Engineer: The target is a DUF3368 domain-containing protein from Anaerolineae, possibly just one domain of it.

Target sequence: MATGLVLVDNTVLTNYALIARPDLVTDLRGVEFATTPEVMAEYQAGVTGRGMPVAVWDSLPQLTLNPAELRFADRLLPRLGRGERSCLAVAVHRQGAIACDDAVARREAQRLGLIVTGTIGILVVNIRQTRLTIADGNAILAGLIALGYRSPLADLSDLI

Starting binder: MKEEQKEIIKKLLEEASEENPLEGLIETNRYINELFEENPDNSEEVRELVDALYEYGFAFFVEILARQAEEEEQ

Folding the sequences together gives this model.
């Protein structure tokens, strides 16, 4: 049975921190976002070098992998980062979804049968739950693209 | 991705939202994975479109769970 659990990786956390909108991840109804200590270690290393605040994600739960999940993560392809492997392992074992933007990680999640989302899907859900207008979402997306996010779309309206 | 494949995905997602929400989303995810396997020489354009359709499927998933949570509160 699928749960409302969504594992979020470093790329998605970084994007929402860069636009100063962690609330768009933490305040969604119907789902519970969480990450892992492995993801947070990657995030912290990246933000220390860039001067972004670490405390942005203090309210986001971190799920510690159990031994079966650790063994599963160790068997995943080495080209996946430690954070990505930890999220995949938890999502598989706890029947959760994954929020990630890296193409390799997304395809591995799809191969494993997981529901996959990312930066765009979180914007779409916020629009559908009326925390953002479509114009707000498109402005946020344009800002992320300007910062280097490789978006498949420039206009969210087709997904609403 | 071809227009007919997009329409199949949209139809599966509509069925998921009405009668068998979680199973319909699982079936939609399975169909999308099969499309990737059938098109091993995926262009970046096809990949971008399929990724967008995954985002649409996730939005339905969240909406279904949010409605279920609201109903349980009543």

Analyst: All structures and binding outcomes here are model predictions, and experiments might show something different.

Engineer: What does R47H+L65A do? Both sit on the binder's third helix, R47 near the target's similarly charged R107, and L65 against target G30.

Analyst: The prediction puts it level with the starting design, which remains the lead. H47 hydrogen-bonds to R107, while A65 hardly reaches G30. Relieved repulsion may offset lost packing, or neither may matter much.

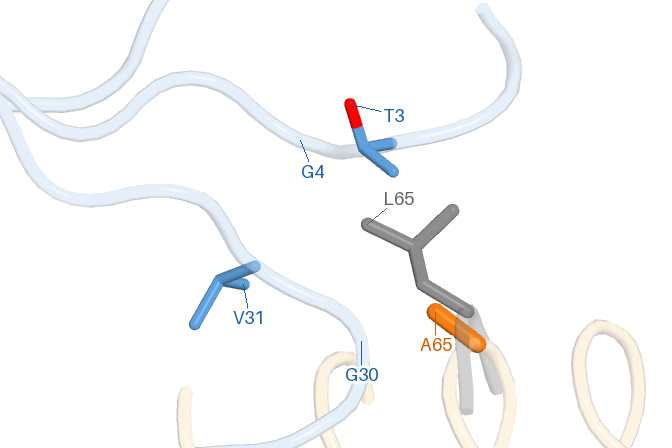
L65A near target G30 and V31, with the old side chain gray, the new one orange and target residues blue. In every panel, a dashed line is a polar contact in that particular model; the text counts only contacts that most of the models share.

Engineer: And F58Y+A66P, on the same helix? F58 nestles against target V6, T117 and V125, and A66 touches target R29.

Analyst: It comes out behind, and the model cannot place the binder reliably. Tyrosine may bring a hydroxyl into a largely nonpolar site, and proline tends to disrupt helices, so either could be responsible.

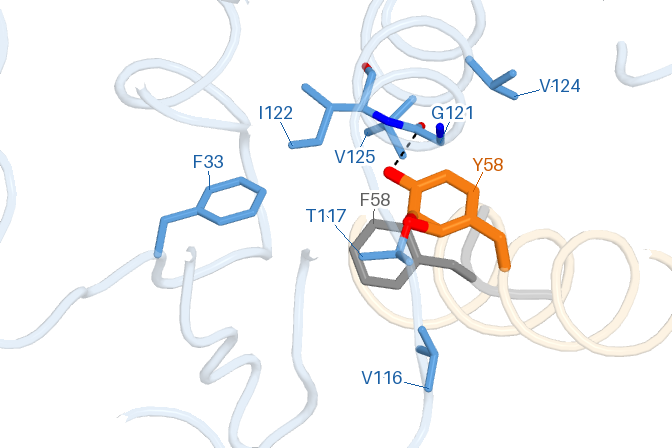
F58Y among target T117, G121, V124 and V125.

Engineer: How about E14K+A52I? E14, on the first helix, has no lasting target contact. A52, on the third, rests against target L153.

Analyst: This candidate comes out ahead in the prediction and becomes the current lead. I52 still meets L153, plausibly covering more of that hydrophobic surface. K14 makes no stable contact, though binder K10 gains a salt bridge to target D158. The two mutations' contributions can't be separated.

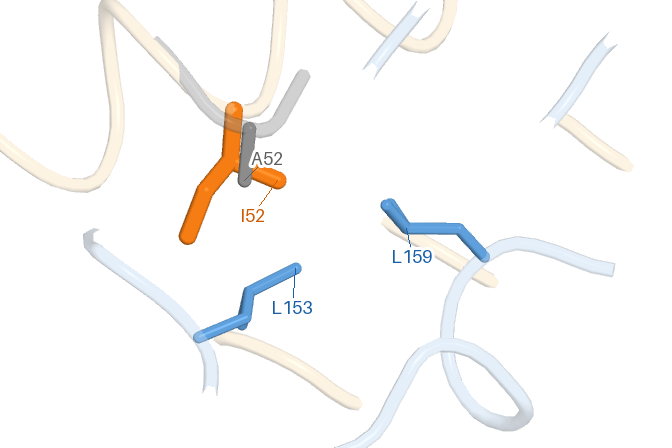
A52I beside target L153 and L159.

Engineer: On that lead, what about R47N+A69Q? R47 now only grazes target R107, and A69, late in the third helix, holds no contact.

Analyst: The pair is predicted far ahead and takes over as lead. N47 hydrogen-bonds to R107, and Q69 to the backbone of target G30. Binder F36 and Y54 also gain packing, although the salt bridges from binder K10 and E63 disappear. Neutral amides may help by securing both ends of the helix's binding face.

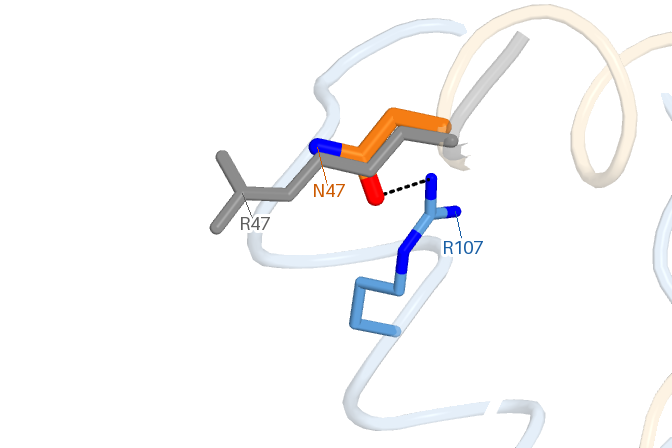
R47N next to target R107.

Engineer: What happens with E55Y+Q69S? Q69 has that G30 bond. E55, midway along the third helix, forms a salt bridge with target R106, hydrogen-bonds to T117 and the G121 backbone, and lies against I120.

Analyst: It falls far behind the current lead in the prediction. Y55 touches target I120, G121 and L159 but makes none of glutamate's polar bonds, and S69 loses G30. Binder N47 also gives up its bonds to R107. A ring seems a poor substitute for the carboxylate, though Q69S may share the blame.

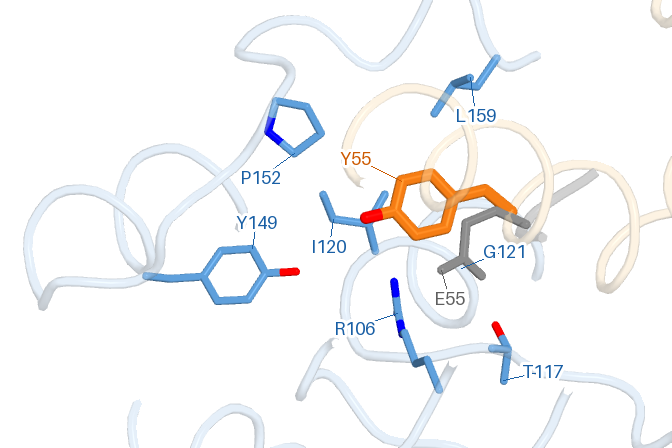
E55Y near target R106, T117, I120, G121 and L159.

Engineer: And E48H+E55K? E55 has the same polar network, while E48, earlier in that helix, just brushes target P152.

Analyst: The model puts it far behind and finds no dependable binding arrangement. Lysine would put positive charge beside target R106, probably turning attraction into repulsion. The effect of H48 is unresolved.

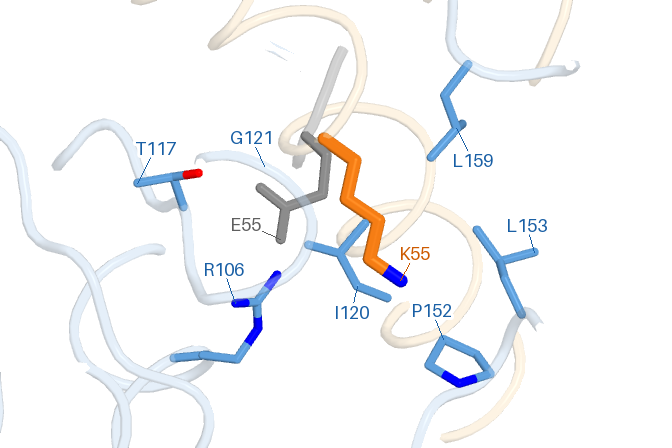
E55K with target R106, T117, I120 and G121.

Engineer: What of Y54T+Y56N, on either side of E55? Y54 lies against target R106, Q110 and V116 and hydrogen-bonds to R107. Y56 touches target L159 and bonds to the D158 backbone.

Analyst: That comes out far behind in the prediction, with the binder's placement uncertain. Removing both rings may sacrifice too much packing, and neither threonine nor asparagine particularly favors a helix. This pair alone can't tell us which tyrosine matters.

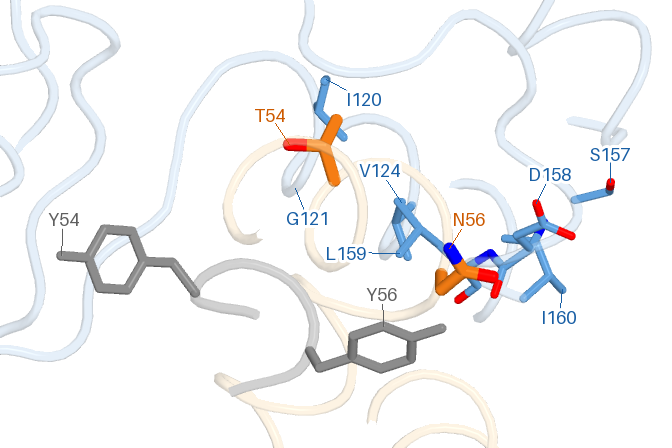
Y54T+Y56N laid onto the earlier design's pose, near target I120, V124, D158 and L159.

Engineer: Consider E48D+E55R, again changing the light contact with target P152 and the salt bridge to target R106.

Analyst: A large predicted loss leaves it behind, again without a trustworthy pose. E48D keeps its charge and alters a marginal contact, so the charge reversal at 55 is the likelier cause, as with lysine.

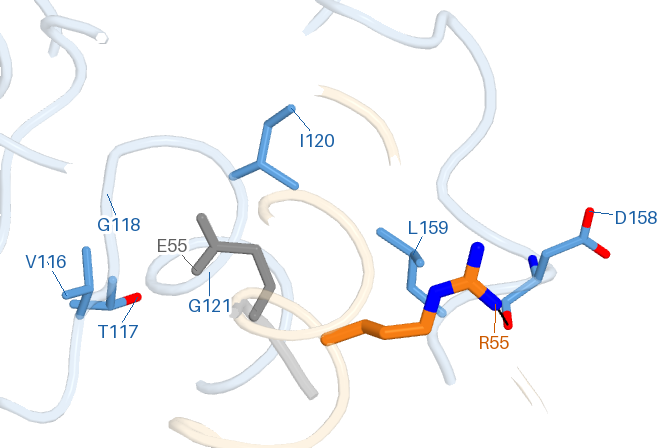
E55R near target T117, G118, I120 and G121.

Engineer: How does L65R+E70Q fare? Late in the third helix, L65 leans on target G30 and E70 skims target R29.

Analyst: It ties in the prediction and isn't kept. R65 reaches target T3 and G4 and hydrogen-bonds to the G30 backbone, while Q70 has no persistent contact. With alanine also tolerated at 65, this edge of the interface seems permissive, and extra contacts need not bring a gain.

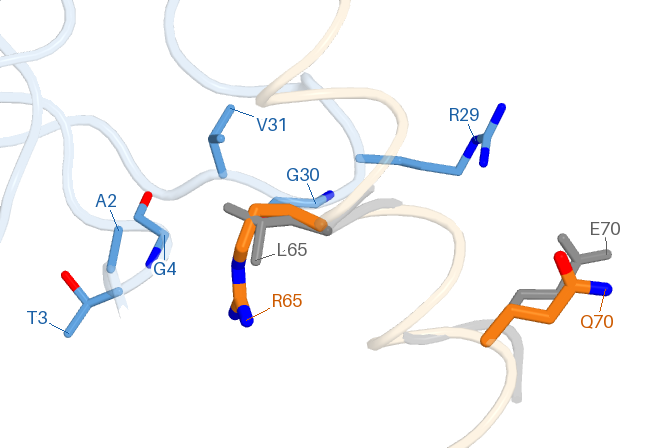
L65R+E70Q by target T3, G4, R29 and G30.

Engineer: And N33V+E73F? N33, on the second helix, is only faintly in touch with target Q110. E73, near the binder's C-terminus, has a salt bridge to target R29.

Analyst: The prediction places it behind the current lead. Neither new side chain engages the target steadily, and binder Y54 loses its bond to R107. Trading polar residues for hydrophobic ones may cost the salt bridge without burying anything in return.

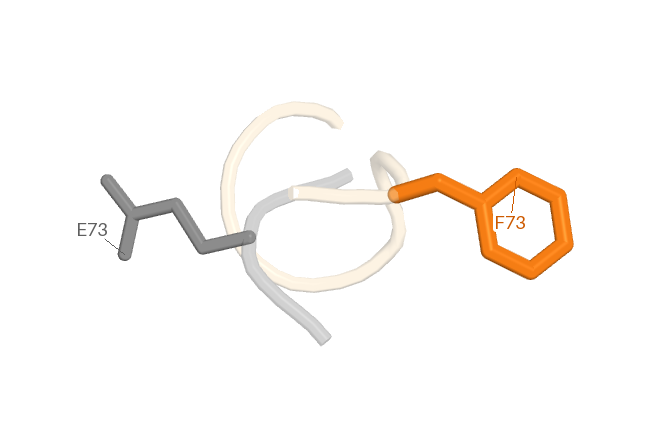
E73F, with the old binder laid onto the new pose and no target residue near enough to draw.

Engineer: What about F61Y+Q69L? F61, on the third helix, contacts target A2 and I115, and Q69 bonds to the G30 backbone.

Analyst: It comes out about even in the model, so the lead stands. Y61 keeps I115, and L69 settles against target R29. Position 61 apparently has room for a hydroxyl, and the G30 bond looks replaceable, perhaps by that new packing.

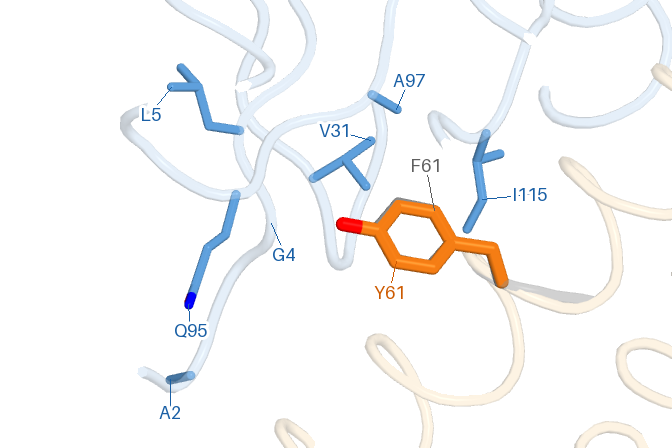
F61Y near target A2, V31 and I115.

Engineer: Take E55H+E73Q. Both glutamates form salt bridges, E55 with target R106 and E73 with target R29.

Analyst: This candidate lands far behind in the prediction. H55 fits against target G118, I120 and G121 and keeps the G121 backbone bond, but loses the bonds to R106 and T117. Q73 lets go of R29, and binder N47 loses its R107 bonds. Filling the space at 55 seems insufficient without negative charge, though the loss at 73 may contribute.

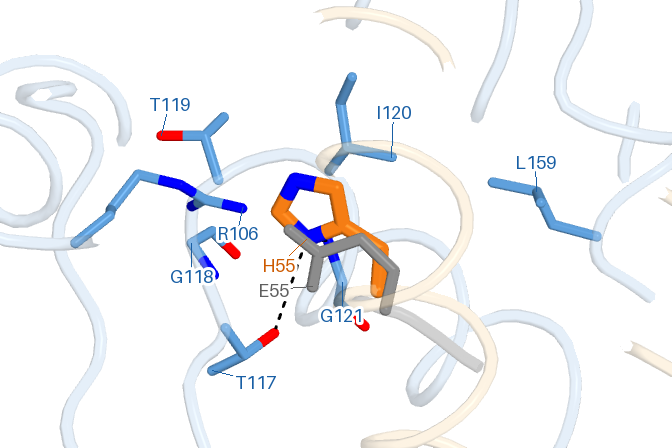
H55 from E55H, among target R106, T117, G118, I120 and G121.

Engineer: And L13E+Y54S? L13, on the first helix, lightly touches target R128 and residues D158 to I160. Y54 still contacts target R106, R107, Q110 and V116.

Analyst: It comes out ahead in the prediction and is the new lead. S54 hydrogen-bonds to Q110 and still touches V116, while E13 has no regular partner. Binder I9 gains packing with target L159, and binder D51 with R106, even as N47's bonds to R107 and Y56's bond to D158 vanish. A smaller residue may let the helix reseat, though neither mutation is isolated. Since the ring at 54 is dispensable here, Y56N becomes the stronger suspect in Y54T+Y56N.

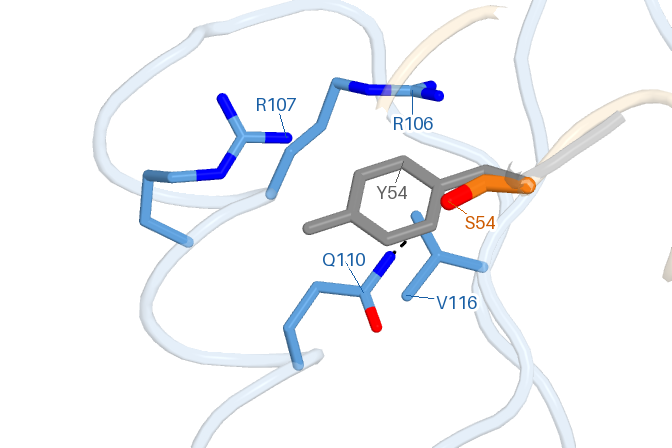
Y54S beside target R106, R107, Q110 and V116.

Engineer: From there, what does M1K+I52L do? M1, at the binder's N-terminus, touches target D158, and I52 sits against target P152 and L153.

Analyst: The model ranks it behind the current lead. K1 forms no lasting contact despite the nearby acid. L52 shifts to target L159, and binder E55 loses a backbone bond to G118. Isoleucine's branching may suit the P152 and L153 surface better, but M1K could also matter.

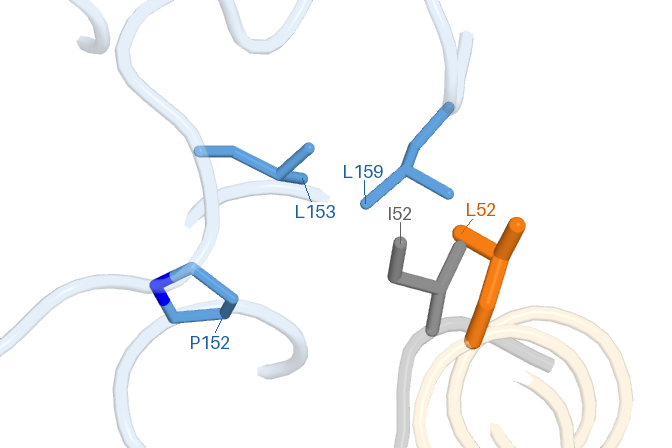
I52L near target P152, L153 and L159.

Engineer: How about E55W+F61S? E55 retains its network around target R106, T117 and G121, and F61 now lies against target V31 and I115.

Analyst: It too comes out behind in the prediction. W55 spreads over target T117, I120, G121 and P152 without glutamate's polar bonds, and S61 scarcely reaches I115. The drop is smaller than for the other changes at 55, perhaps because the broad ring recovers some packing, although the lead and partner mutation also differ.

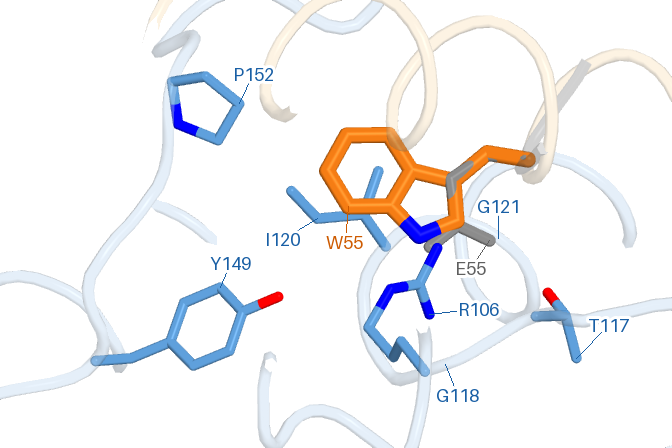
E55W among target R106, T117, I120, G121 and P152.

Engineer: And I32M+F36L, on the second helix? I32 grazes target Q110, and F36 presses against it.

Analyst: The predicted result is essentially unchanged, and the lead stays. Both M32 and L36 touch Q110 only lightly, suggesting that this helix's packing there adds little.

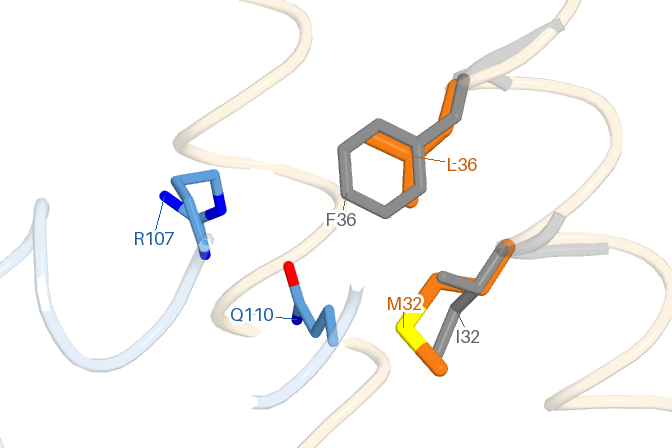
I32M+F36L near target R107 and Q110.

Engineer: Which design is best overall?

Analyst: The one carrying L13E+E14K+R47N+A52I+Y54S+A69Q. It comes out far ahead of the start in the prediction, with a confidently modelled interface.

Final binder: MKEEQKEIIKKLEKEASEENPLEGLIETNRYINELFEENPDNSEEVNELVDILSEYGFAFFVEILARQQEEEEQ

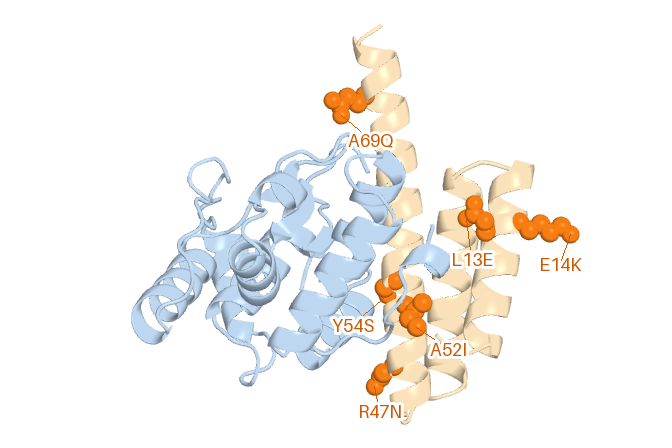
The final complex, with the target pale blue, the binder pale orange and side chains that differ from the start as orange spheres.

Engineer: So what does this target want from a binder?

Analyst: The predictions favor an interface carried by the third helix, with glutamate at 55 pairing with target R106 and hydrogen-bonding to T117 and the G118 and G121 backbone. Binder D51 adds salt bridges to target R106 and R107. Every candidate replacing E55 falls behind, so it is the best-supported requirement, even though all mutations come in pairs.

Around that polar center, the predictions favor hydrophobic packing: binder I52 against target P152 and L153, Y56 against L159, F58 against V6, T117 and V125, and F61 and V62 near V31. Tyrosine also serves at 61. Neutral asparagine at 47 and small, polar serine at 54 accompany gains, while binder positions 32, 36, 65, 69 and 70 appear more flexible.

They argue against positive or aromatic residues at 55 and, less certainly, against losing the ring at 56, adding a hydroxyl at 58, putting proline in the binding helix, or introducing hydrophobic side chains where they find nothing to cover.